# Reading a minibinder interface with RNA pyrophosphohydrolase

The starting design is a 69-residue minibinder that lays a strand and a helix against an RNA pyrophosphohydrolase from Streptomycetaceae.

Target sequence: MNASPARPTMSAAAVLANGDGEYLIVKPGYKDGWNLPGGGVDEGETPRQACQRELKEELGIDQTPGRLLLSAYVHTTDGAHIYWVFDGGTLTTEQQHAIVLQEGELTAFRFSAPGEISRDEIPPSRRPLWGAALNALTDGSTVHLEVVG

Starting design: MEIRIFSDNLKTIAKAAQPILDFMPEENEPVTISVYYTAETPISDKPPEDIKLYEEIKKEIEAYEKKFQ

Computed backbone of the complex, before any changes:
């Protein structure tokens, strides 16, 4: 007697620094709130590959994601999803000036210090993930979360 | 809602819990926070400042959850 395999969807994102203690956040055009740059993991790619592809698509930059900062299994009433957050490194000044937002997907970007982002700007489901990833970056660690309910 | 935090690093656990305690809206559903130290190394062998952060966050979690019981 077999149980059905779990089939969560996945997304991958990156923490991208400007070198001044600030990190890149983006504003999707179709919903409230800001997020880390990233997107869904397509069939046939790893989360790291998806992260790299999304940075190119969303921001127009070539950046190889580094180490994993956070993984989070999230199971709510809508189903299961796995978030993967990578250290995206520090963008050069040239890369920062070269950012071109993906039309139809994003409307704004900015670099923000962790303490300058109000809780209303980050969707509730993302707040623990975003904070945990930033702390893992500064501590040189990796953290795993499970969010159930 | 339950949020479970797993790490082999005490400081990482404490710092992952802090944003949940700081940013989750109180008028939303109650949140249960559980922390899991996953290393084989005894906690007593960790740096004292890390142990202190870990114990402080456990107390903050307990206090937070009592508000919603």
């Amino acid at each position: 007697m077999n149980a059905s395999p779990a089939r969560p969807t996945m997304s991958a994102a990156a923490v991208l620094a400007n070198g001044d203690g600030e990190y890149l956040i983006v504003k999707p055009g179709y919903k409230d709130g800001w997020n880390l740059p990233g997107g869904g993991v397509d069939e046939g790619e790893t989360p790291r590959q998806a992260c790299q592809r999304e940075l190119k698509e969303e921001l127009g930059i070539d950046q190889t994601p580094g180490r994993l900062l956070l993984s989070a299994y999230v199971h709510t009433t809508d189903g299961a999803h796995i978030y993967w957050v990578f250290d995206g490194g520090t963008l050069t000044t040239e890369q920062q000036h070269a950012i071109v937002l993906q039309e139809g997907e994003l409307t704004a970007f900015r670099f923000s210090a962790p303490g300058e982002i109000s809780r209303d700007e980050i969707p509730p489901s993302r707040r623990p993930l975003w904070g945990a990833a930033l702390n893992a970056l500064t501590d040189g660690s990796t953290v795993h979360l499970e969010v159930v309910g | 809602m339950e949020i479970r935090i797993f790490s082999d690093n005490l400081k990482t656990i404490a710092k992952a819990a802090q944003p949940i305690l700081d940013f989750m809206p109180e008028e939303n559903e109650p949140v249960t926070i559980s922390v899991y130290y996953t290393a084989e190394t005894p906690i007593s062998d960790k740096p004292p400042e890390d142990i202190k952060l870990y114990e402080e966050i456990k107390k903050e979690i307990e206090a937070y959850e009592k508000k919603f019981q």

Every structure and binding outcome here is computed, not measured. Residues cited with numbers above 100 belong to the target, and the rest to the binder.

The binder's first strand pairs with the target's last, with backbone hydrogen bonds from Glu2, Arg4 and Phe6 to Val148, Glu146 and His144, respectively. The binder's first helix follows a target helix, from a Lys15–Asp139 salt bridge to nonpolar contacts around Pro128. Each variant is built on and compared with the incumbent, the best design so far.

## 1. I3V/I5N/F23Y

Problem: Ile3 rests on Pro128 and Val147, Ile5 on Leu145, and Phe23 on Arg119 and Arg127. Should we worry that I3V/I5N/F23Y might wreck binding?

Solution: Yes, binding is predicted to worsen greatly, and no reliable pose emerges. Polar asparagine beside Leu145 is a plausible culprit, though its effect is not isolated.

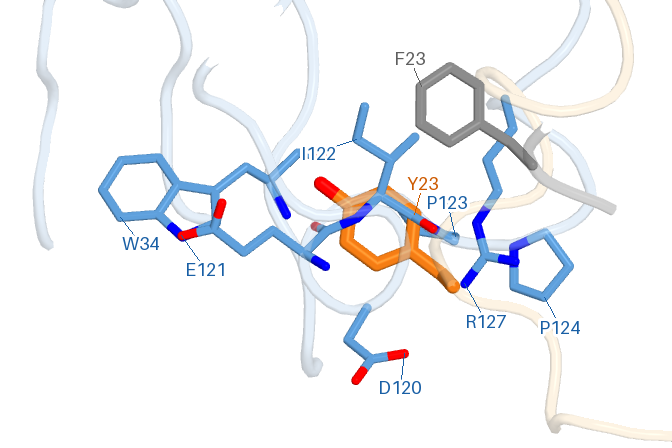
F23Y laid onto the incumbent's pose near Pro124 and Arg127, with the old side chain gray, the new one orange and target residues blue. The close-ups each come from a single predicted structure, whose polar contacts are dashed; the discussion ignores those that don't recur across predictions.

## 2. I3K/T12S

Problem: Ile3 touches Pro128 and Val147, while Thr12 hydrogen-bonds to Ser141 and sits against Val143. How does I3K/T12S affect binding strength?

Solution: Predicted strength drops sharply, leaving the placement uncertain. Lysine brings charge to a nonpolar patch and serine lacks threonine's methyl group, so either could cost packing.

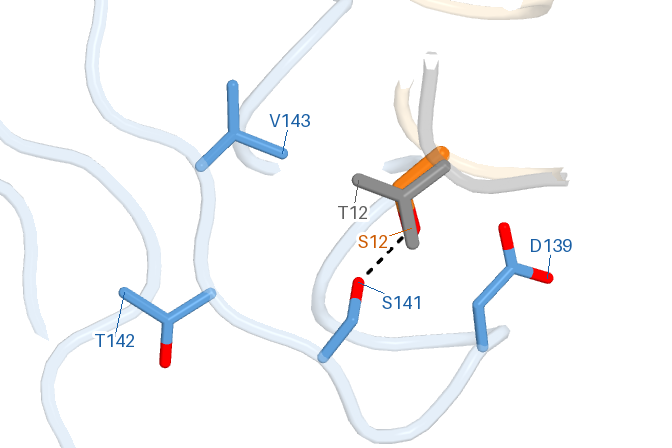
T12S beside Asp139, Ser141 and Val143.

## 3. N28V

Problem: Asn28 lies in a loop without steady target contact. Is N28V likely to reinforce the interaction?

Solution: No, it is predicted to stay about the same, and the mutation is not kept. Val28 also makes no lasting contact. The Lys15–Asp139 salt bridge disappears, apparently at little cost.

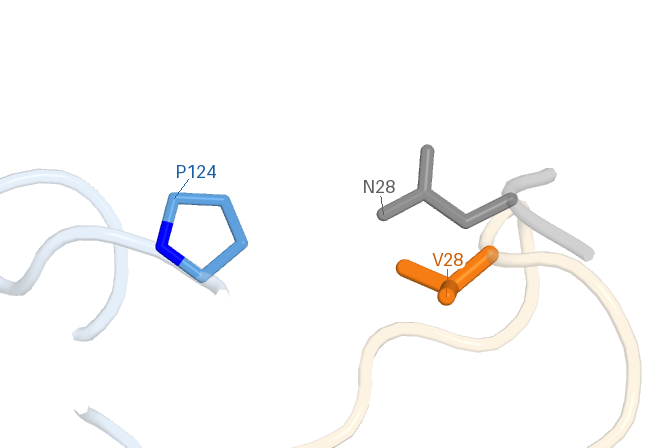
N28V shown with the target's Pro124.

## 4. S7T

Problem: Ser7, on the pairing strand, only grazes Thr142. Does S7T compromise recognition of the target?

Solution: Yes, predicted recognition suffers, and the binder cannot be placed confidently. Threonine adds just a methyl group, which suggests that this position has little room to spare.

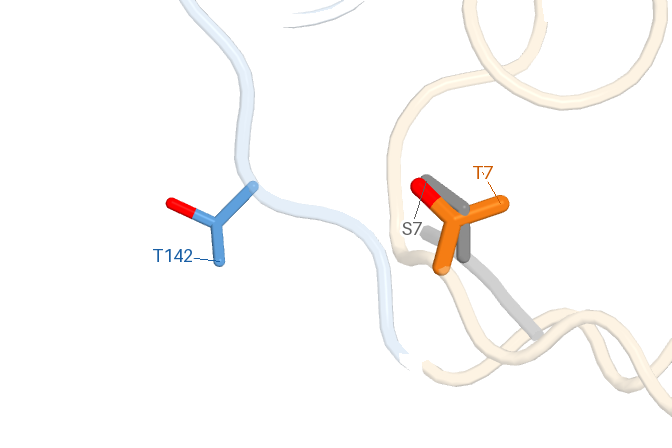
S7T next to Thr142.

## 5. I3K/T12N

Problem: Ile3 meets Pro128 and Val147, and Thr12 meets Ser141 and Val143. Is I3K/T12N cause for concern?

Solution: Yes, modelled binding is far worse, with no dependable pose. Both variants containing Lys3 fare badly, casting suspicion on its charge, but both also remove Thr12.

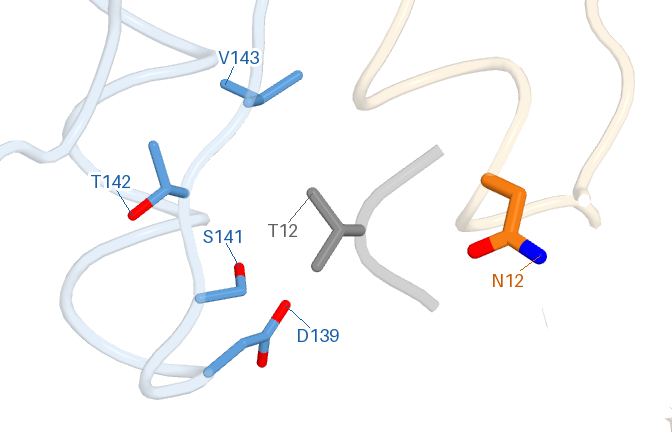
T12N laid onto the incumbent's pose near Asp139, Ser141 and Val143.

## 6. A16R/D22E/F23Q

Problem: Along the helix, Ala16 brushes Ala132 and Val143, Asp22 brushes Arg119, and Phe23 leans on Arg119 and Arg127. What does A16R/D22E/F23Q do to binding strength?

Solution: Computed strength decreases, and the contacts are unresolved. A long, charged arginine may not fit the space alanine occupies.

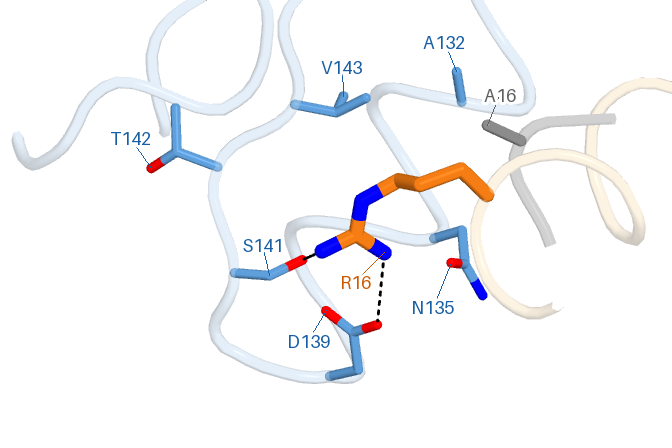
A16R among Ala132, Asn135, Asp139 and Val143.

## 7. I5P/S7Y/K15I

Problem: Ile5 touches Leu145, Ser7 grazes Thr142, and Lys15 engages Asn135 and Asp139. Should I5P/S7Y/K15I strengthen the interaction?

Solution: No, the prediction is a severe weakening, without a trustworthy pose. Proline can distort a strand, tyrosine may crowd position 7, and isoleucine cannot form a salt bridge.

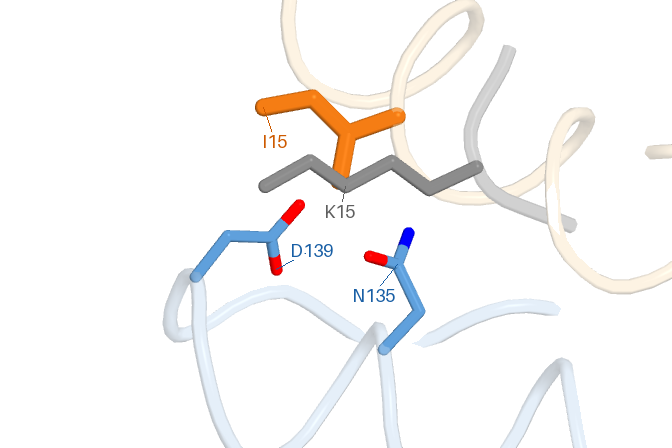
K15I opposite Asn135 and Asp139.

## 8. S7H/K11H/K15Y

Problem: Ser7 lies by Thr142, while Lys11 and Lys15 both contact Asp139. Does S7H/K11H/K15Y impair recognition?

Solution: Yes, modelled recognition declines, and the pose is uncertain. Removing positive charge around Asp139 could be responsible, as could enlarging residue 7.

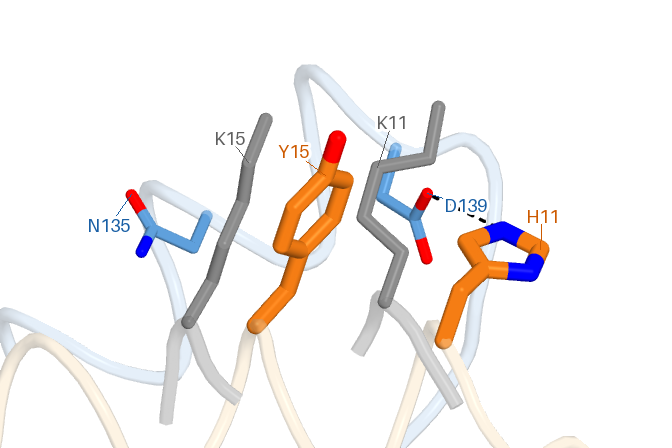
K11H/K15Y near Asn135 and Asp139.

## 9. I3V/F23Q/V35L

Problem: Ile3 contacts Pro128 and Val147, and Phe23 contacts Arg119 and Arg127. Val35, on the second strand, has no steady target partner. Should we fear for binding with I3V/F23Q/V35L?

Solution: No, binding is predicted to improve greatly, and this variant becomes the incumbent. Val3 keeps Val147, Gln23 lightly touches Pro124, Arg127 and Pro128, and Leu35 stays off the interface.

Elsewhere, Ser7 gains packing against Val143, Thr12 trades packing on Ser141 for Ala136, and Lys11 forms a salt bridge with Asp139 as Lys15 loses packing there. The binder may be seating itself better overall, but no single mutation can take the credit.

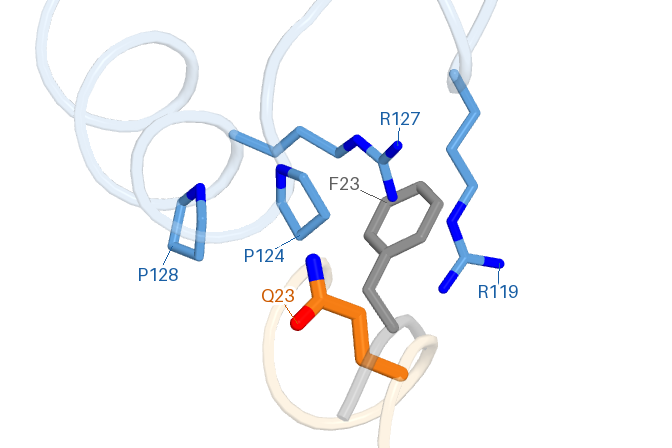
F23Q near Arg119, Pro124, Arg127 and Pro128, with the old binder laid onto the new pose.

## 10. F6I/N9H/I20L

Problem: Phe6 lies across His144 and Glu146, loop residue Asn9 touches Ser141, and Ile20 touches Pro128. What is the impact of F6I/N9H/I20L?

Solution: Expected binding strength falls. The new residues keep the same partners, but the Lys11–Asp139 salt bridge and Thr12's packing on Ala136 vanish. Altered side-chain shapes may nudge the helix.

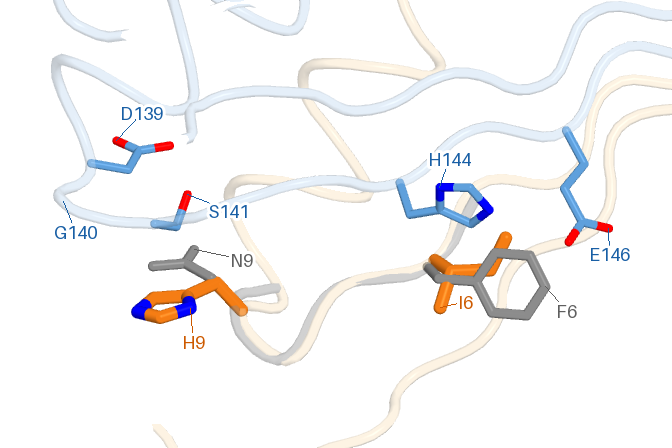
F6I/N9H with Ser141, His144 and Glu146.

## 11. I20V

Problem: Ile20 reaches from the helix to Pro128. Is I20V likely to tighten the interaction?

Solution: No, it is predicted to weaken. Val20 still meets Pro128, and Gln23 now packs there too, but Lys11 loses its salt bridge to Asp139. The local contacts do not explain the decline.

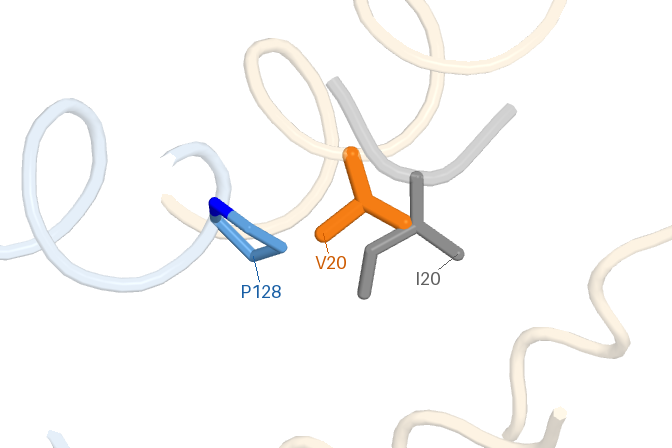
I20V beside Pro128.

## 12. P19L

Problem: In the incumbent, helix residue Pro19 only skims Pro128. Does P19L compromise recognition?

Solution: No, predicted recognition improves greatly, and P19L joins the incumbent. Leu19 covers Pro128, Gly131 and Ala132, and Gln23 settles against Arg127, although the Lys11–Asp139 salt bridge is lost.

Glycine and alanine leave a shallow surface on the target helix that leucine probably fills well. Replacing proline, which lacks a backbone hydrogen-bond donor, may also steady the binder's helix.

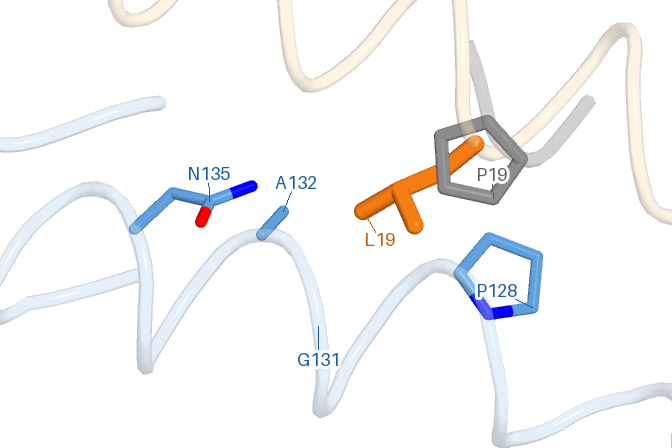
P19L facing Pro128, Gly131, Ala132 and Asn135.

## 13. I5Y/F6M/K11Y

Problem: Ile5 touches Leu145, Phe6 covers His144 and Glu146, and Lys11 meets Asp139. Need we worry about I5Y/F6M/K11Y?

Solution: Yes, binding is expected to be much poorer, and no pose is convincing. Tyrosine may crowd the strand pairing at position 5, while the other mutations remove a flat ring and a positive charge.

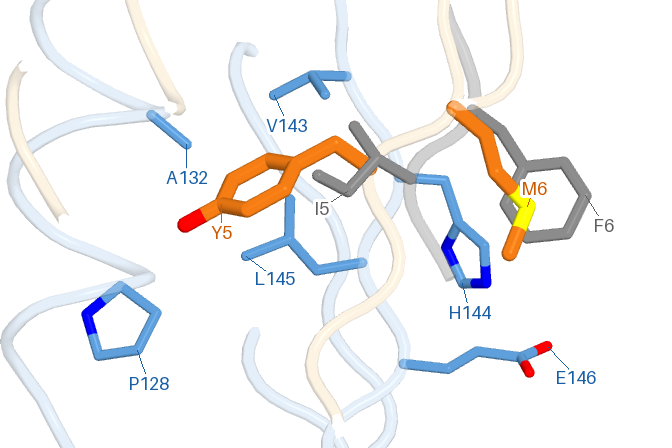
I5Y/F6M along Val143, His144, Leu145 and Glu146.

## 14. E2D/F6R/L19Y

Problem: Glu2 pairs with Val148, Phe6 rests on His144 and Glu146, and Leu19 covers Pro128, Gly131 and Ala132. How does binding strength respond to E2D/F6R/L19Y?

Solution: It falls steeply in the prediction. Asp2 and Arg6 keep their backbone hydrogen bonds, but Arg6 loses the ring's packing. Tyr19 touches Gly131 and Asn135, leaving Pro128 and Ala132, while Gln23 gains Arg119. Strand pairing seems unable to make up for lost side-chain fit.

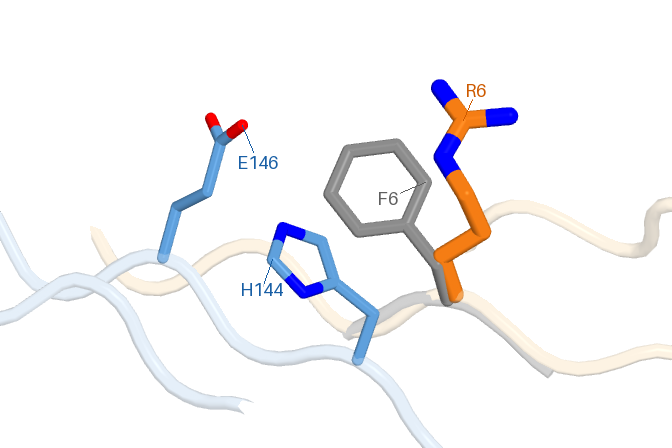
F6R beside His144 and Glu146.

## 15. V3W/K11R/L19W

Problem: Val3 touches Val147, Lys11 touches Asp139, and Leu19 occupies the patch around Gly131. Would V3W/K11R/L19W reinforce the interaction?

Solution: No, modelled binding is about unchanged, so the incumbent stays. Trp3 reaches Pro128, Leu129 and Val147. Trp19 lies on Arg127, Pro128 and Gly131 and hydrogen-bonds to Asn135, Gln23 hydrogen-bonds to Arg127, and Arg11 scarcely reaches Asp139. Large rings evidently fit, but gains and losses may cancel.

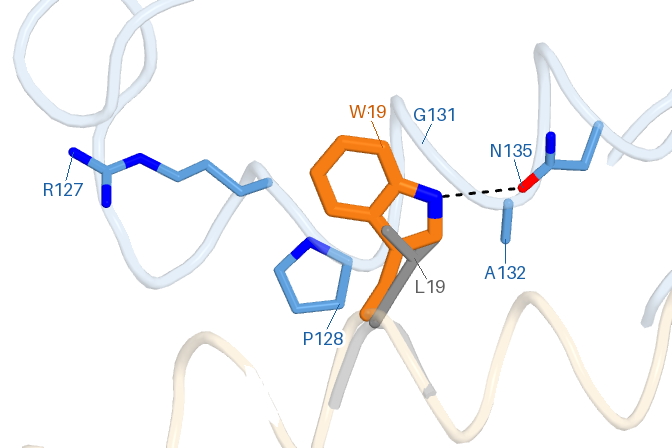
L19W with Arg127, Pro128, Gly131 and Asn135.

## 16. S7M/D22E

Problem: Ser7 now hydrogen-bonds to the backbone of Thr142 and touches Val143, while Asp22 has no steady partner. Does S7M/D22E harm recognition?

Solution: Yes, computed recognition deteriorates badly, with no reliable placement. S7M is the likelier cause, since methionine adds bulk and lacks serine's hydroxyl.

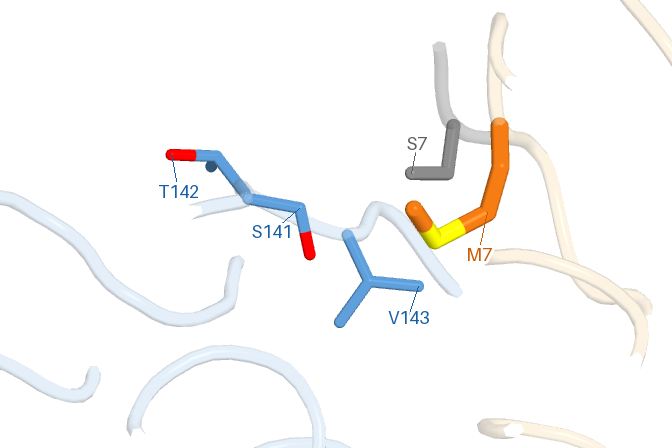
S7M near Ser141, Thr142 and Val143.

## 17. V3N/S7W

Problem: Val3 meets Val147, and Ser7 sits against Thr142 and Val143. Should V3N/S7W make us uneasy?

Solution: Yes, predicted binding is far weaker, and the pose is unresolved. Polar asparagine against valine and bulky tryptophan in serine's place could unsettle both ends of the strand.

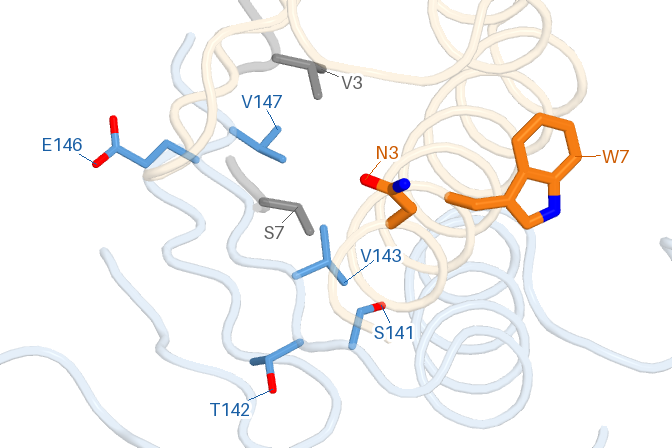
V3N/S7W laid onto the incumbent's pose near Thr142, Val143 and Val147.

## 18. I20V/P25K

Problem: Ile20 now only grazes Pro128, and Pro25, in the same helix, has no steady target contact. What effect does I20V/P25K have on binding strength?

Solution: Predicted strength increases, and both mutations enter the incumbent. Val20 lightly touches Pro128 and Leu145, and Lys25 has no steady partner. Gln23 trades Arg127 for Pro124, while Arg4 and Ile5 lose packing on Glu146 and Leu145.

These contacts offer no clear explanation. Removing a helical proline may help, but I20V, unfavorable alone earlier, could also behave differently beside Leu19.

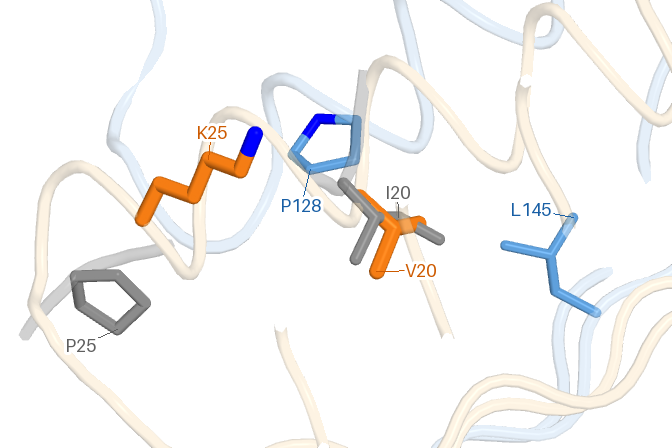
I20V/P25K shown with Pro128 and Leu145.

## 19. S7N/K11R/Q23N

Problem: Ser7 engages Thr142 and Val143, Lys11 touches Asp139, and Gln23 rests on Pro124 and Pro128. Is S7N/K11R/Q23N likely to bolster the interaction?

Solution: No, it is predicted to be strongly undermined. Asn7 keeps the bond to Thr142 but loses Val143, and Arg11 leaves Asp139. Asn23 touches Pro128 and hydrogen-bonds to the backbone of Pro124.

Arg4 and Ile5 regain their packing, and Glu27 forms a salt bridge with Arg127, but the Asn9–Ser141, Thr12–Ala136 and Leu19–Pro128 contacts disappear. That exchange suggests a less snug helix.

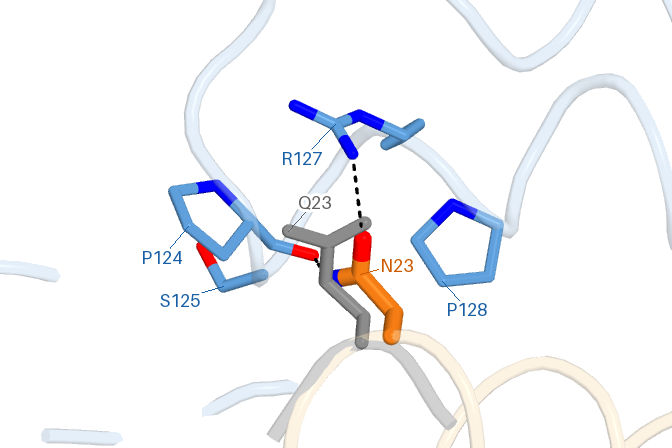
Q23N near Pro124, Arg127 and Pro128.

## What this target wants

The best design overall is variant 18, which carries I3V/P19L/I20V/F23Q/P25K/V35L. It has a confidently modelled interface and is predicted to bind far better than the start.

Final design: MEVRIFSDNLKTIAKAAQLVLDQMKEENEPVTISLYYTAETPISDKPPEDIKLYEEIKKEIEAYEKKFQ

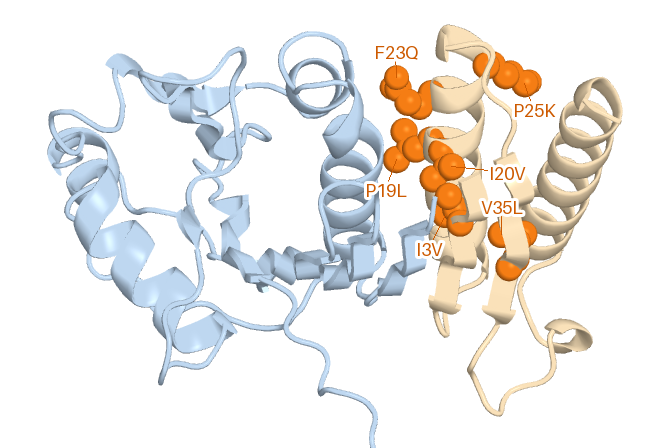
The whole final complex, with the target pale blue, the binder pale orange and side chains that differ from the start as orange spheres.

The predictions favor a binder strand that pairs with the target through the backbones of positions 2, 4 and 6. Along it, they favor nonpolar residues at 3 and 5, phenylalanine at 6 over His144 and Glu146, and a small serine at 7. Every variant that enlarges Ser7 fares worse, though only S7T isolates the effect.

On the helix, the favored design keeps Lys11, Thr12 and Lys15 around Asp139, and places Gln23 against Pro124 and Pro128. The clearest single gain is leucine at 19, covering Pro128, Gly131 and Ala132. Salt bridges from Arg4 to Glu146 and from Glu26 to Arg127 are also present, though no variant tests them.

With the caution that most mutations come in groups, the predictions argue against lysine or asparagine at 3, replacing Ile5, Phe6 or Thr12, bulk at 7, and proline at 19. They favor a close fit of strand and helix together over simply adding contacts.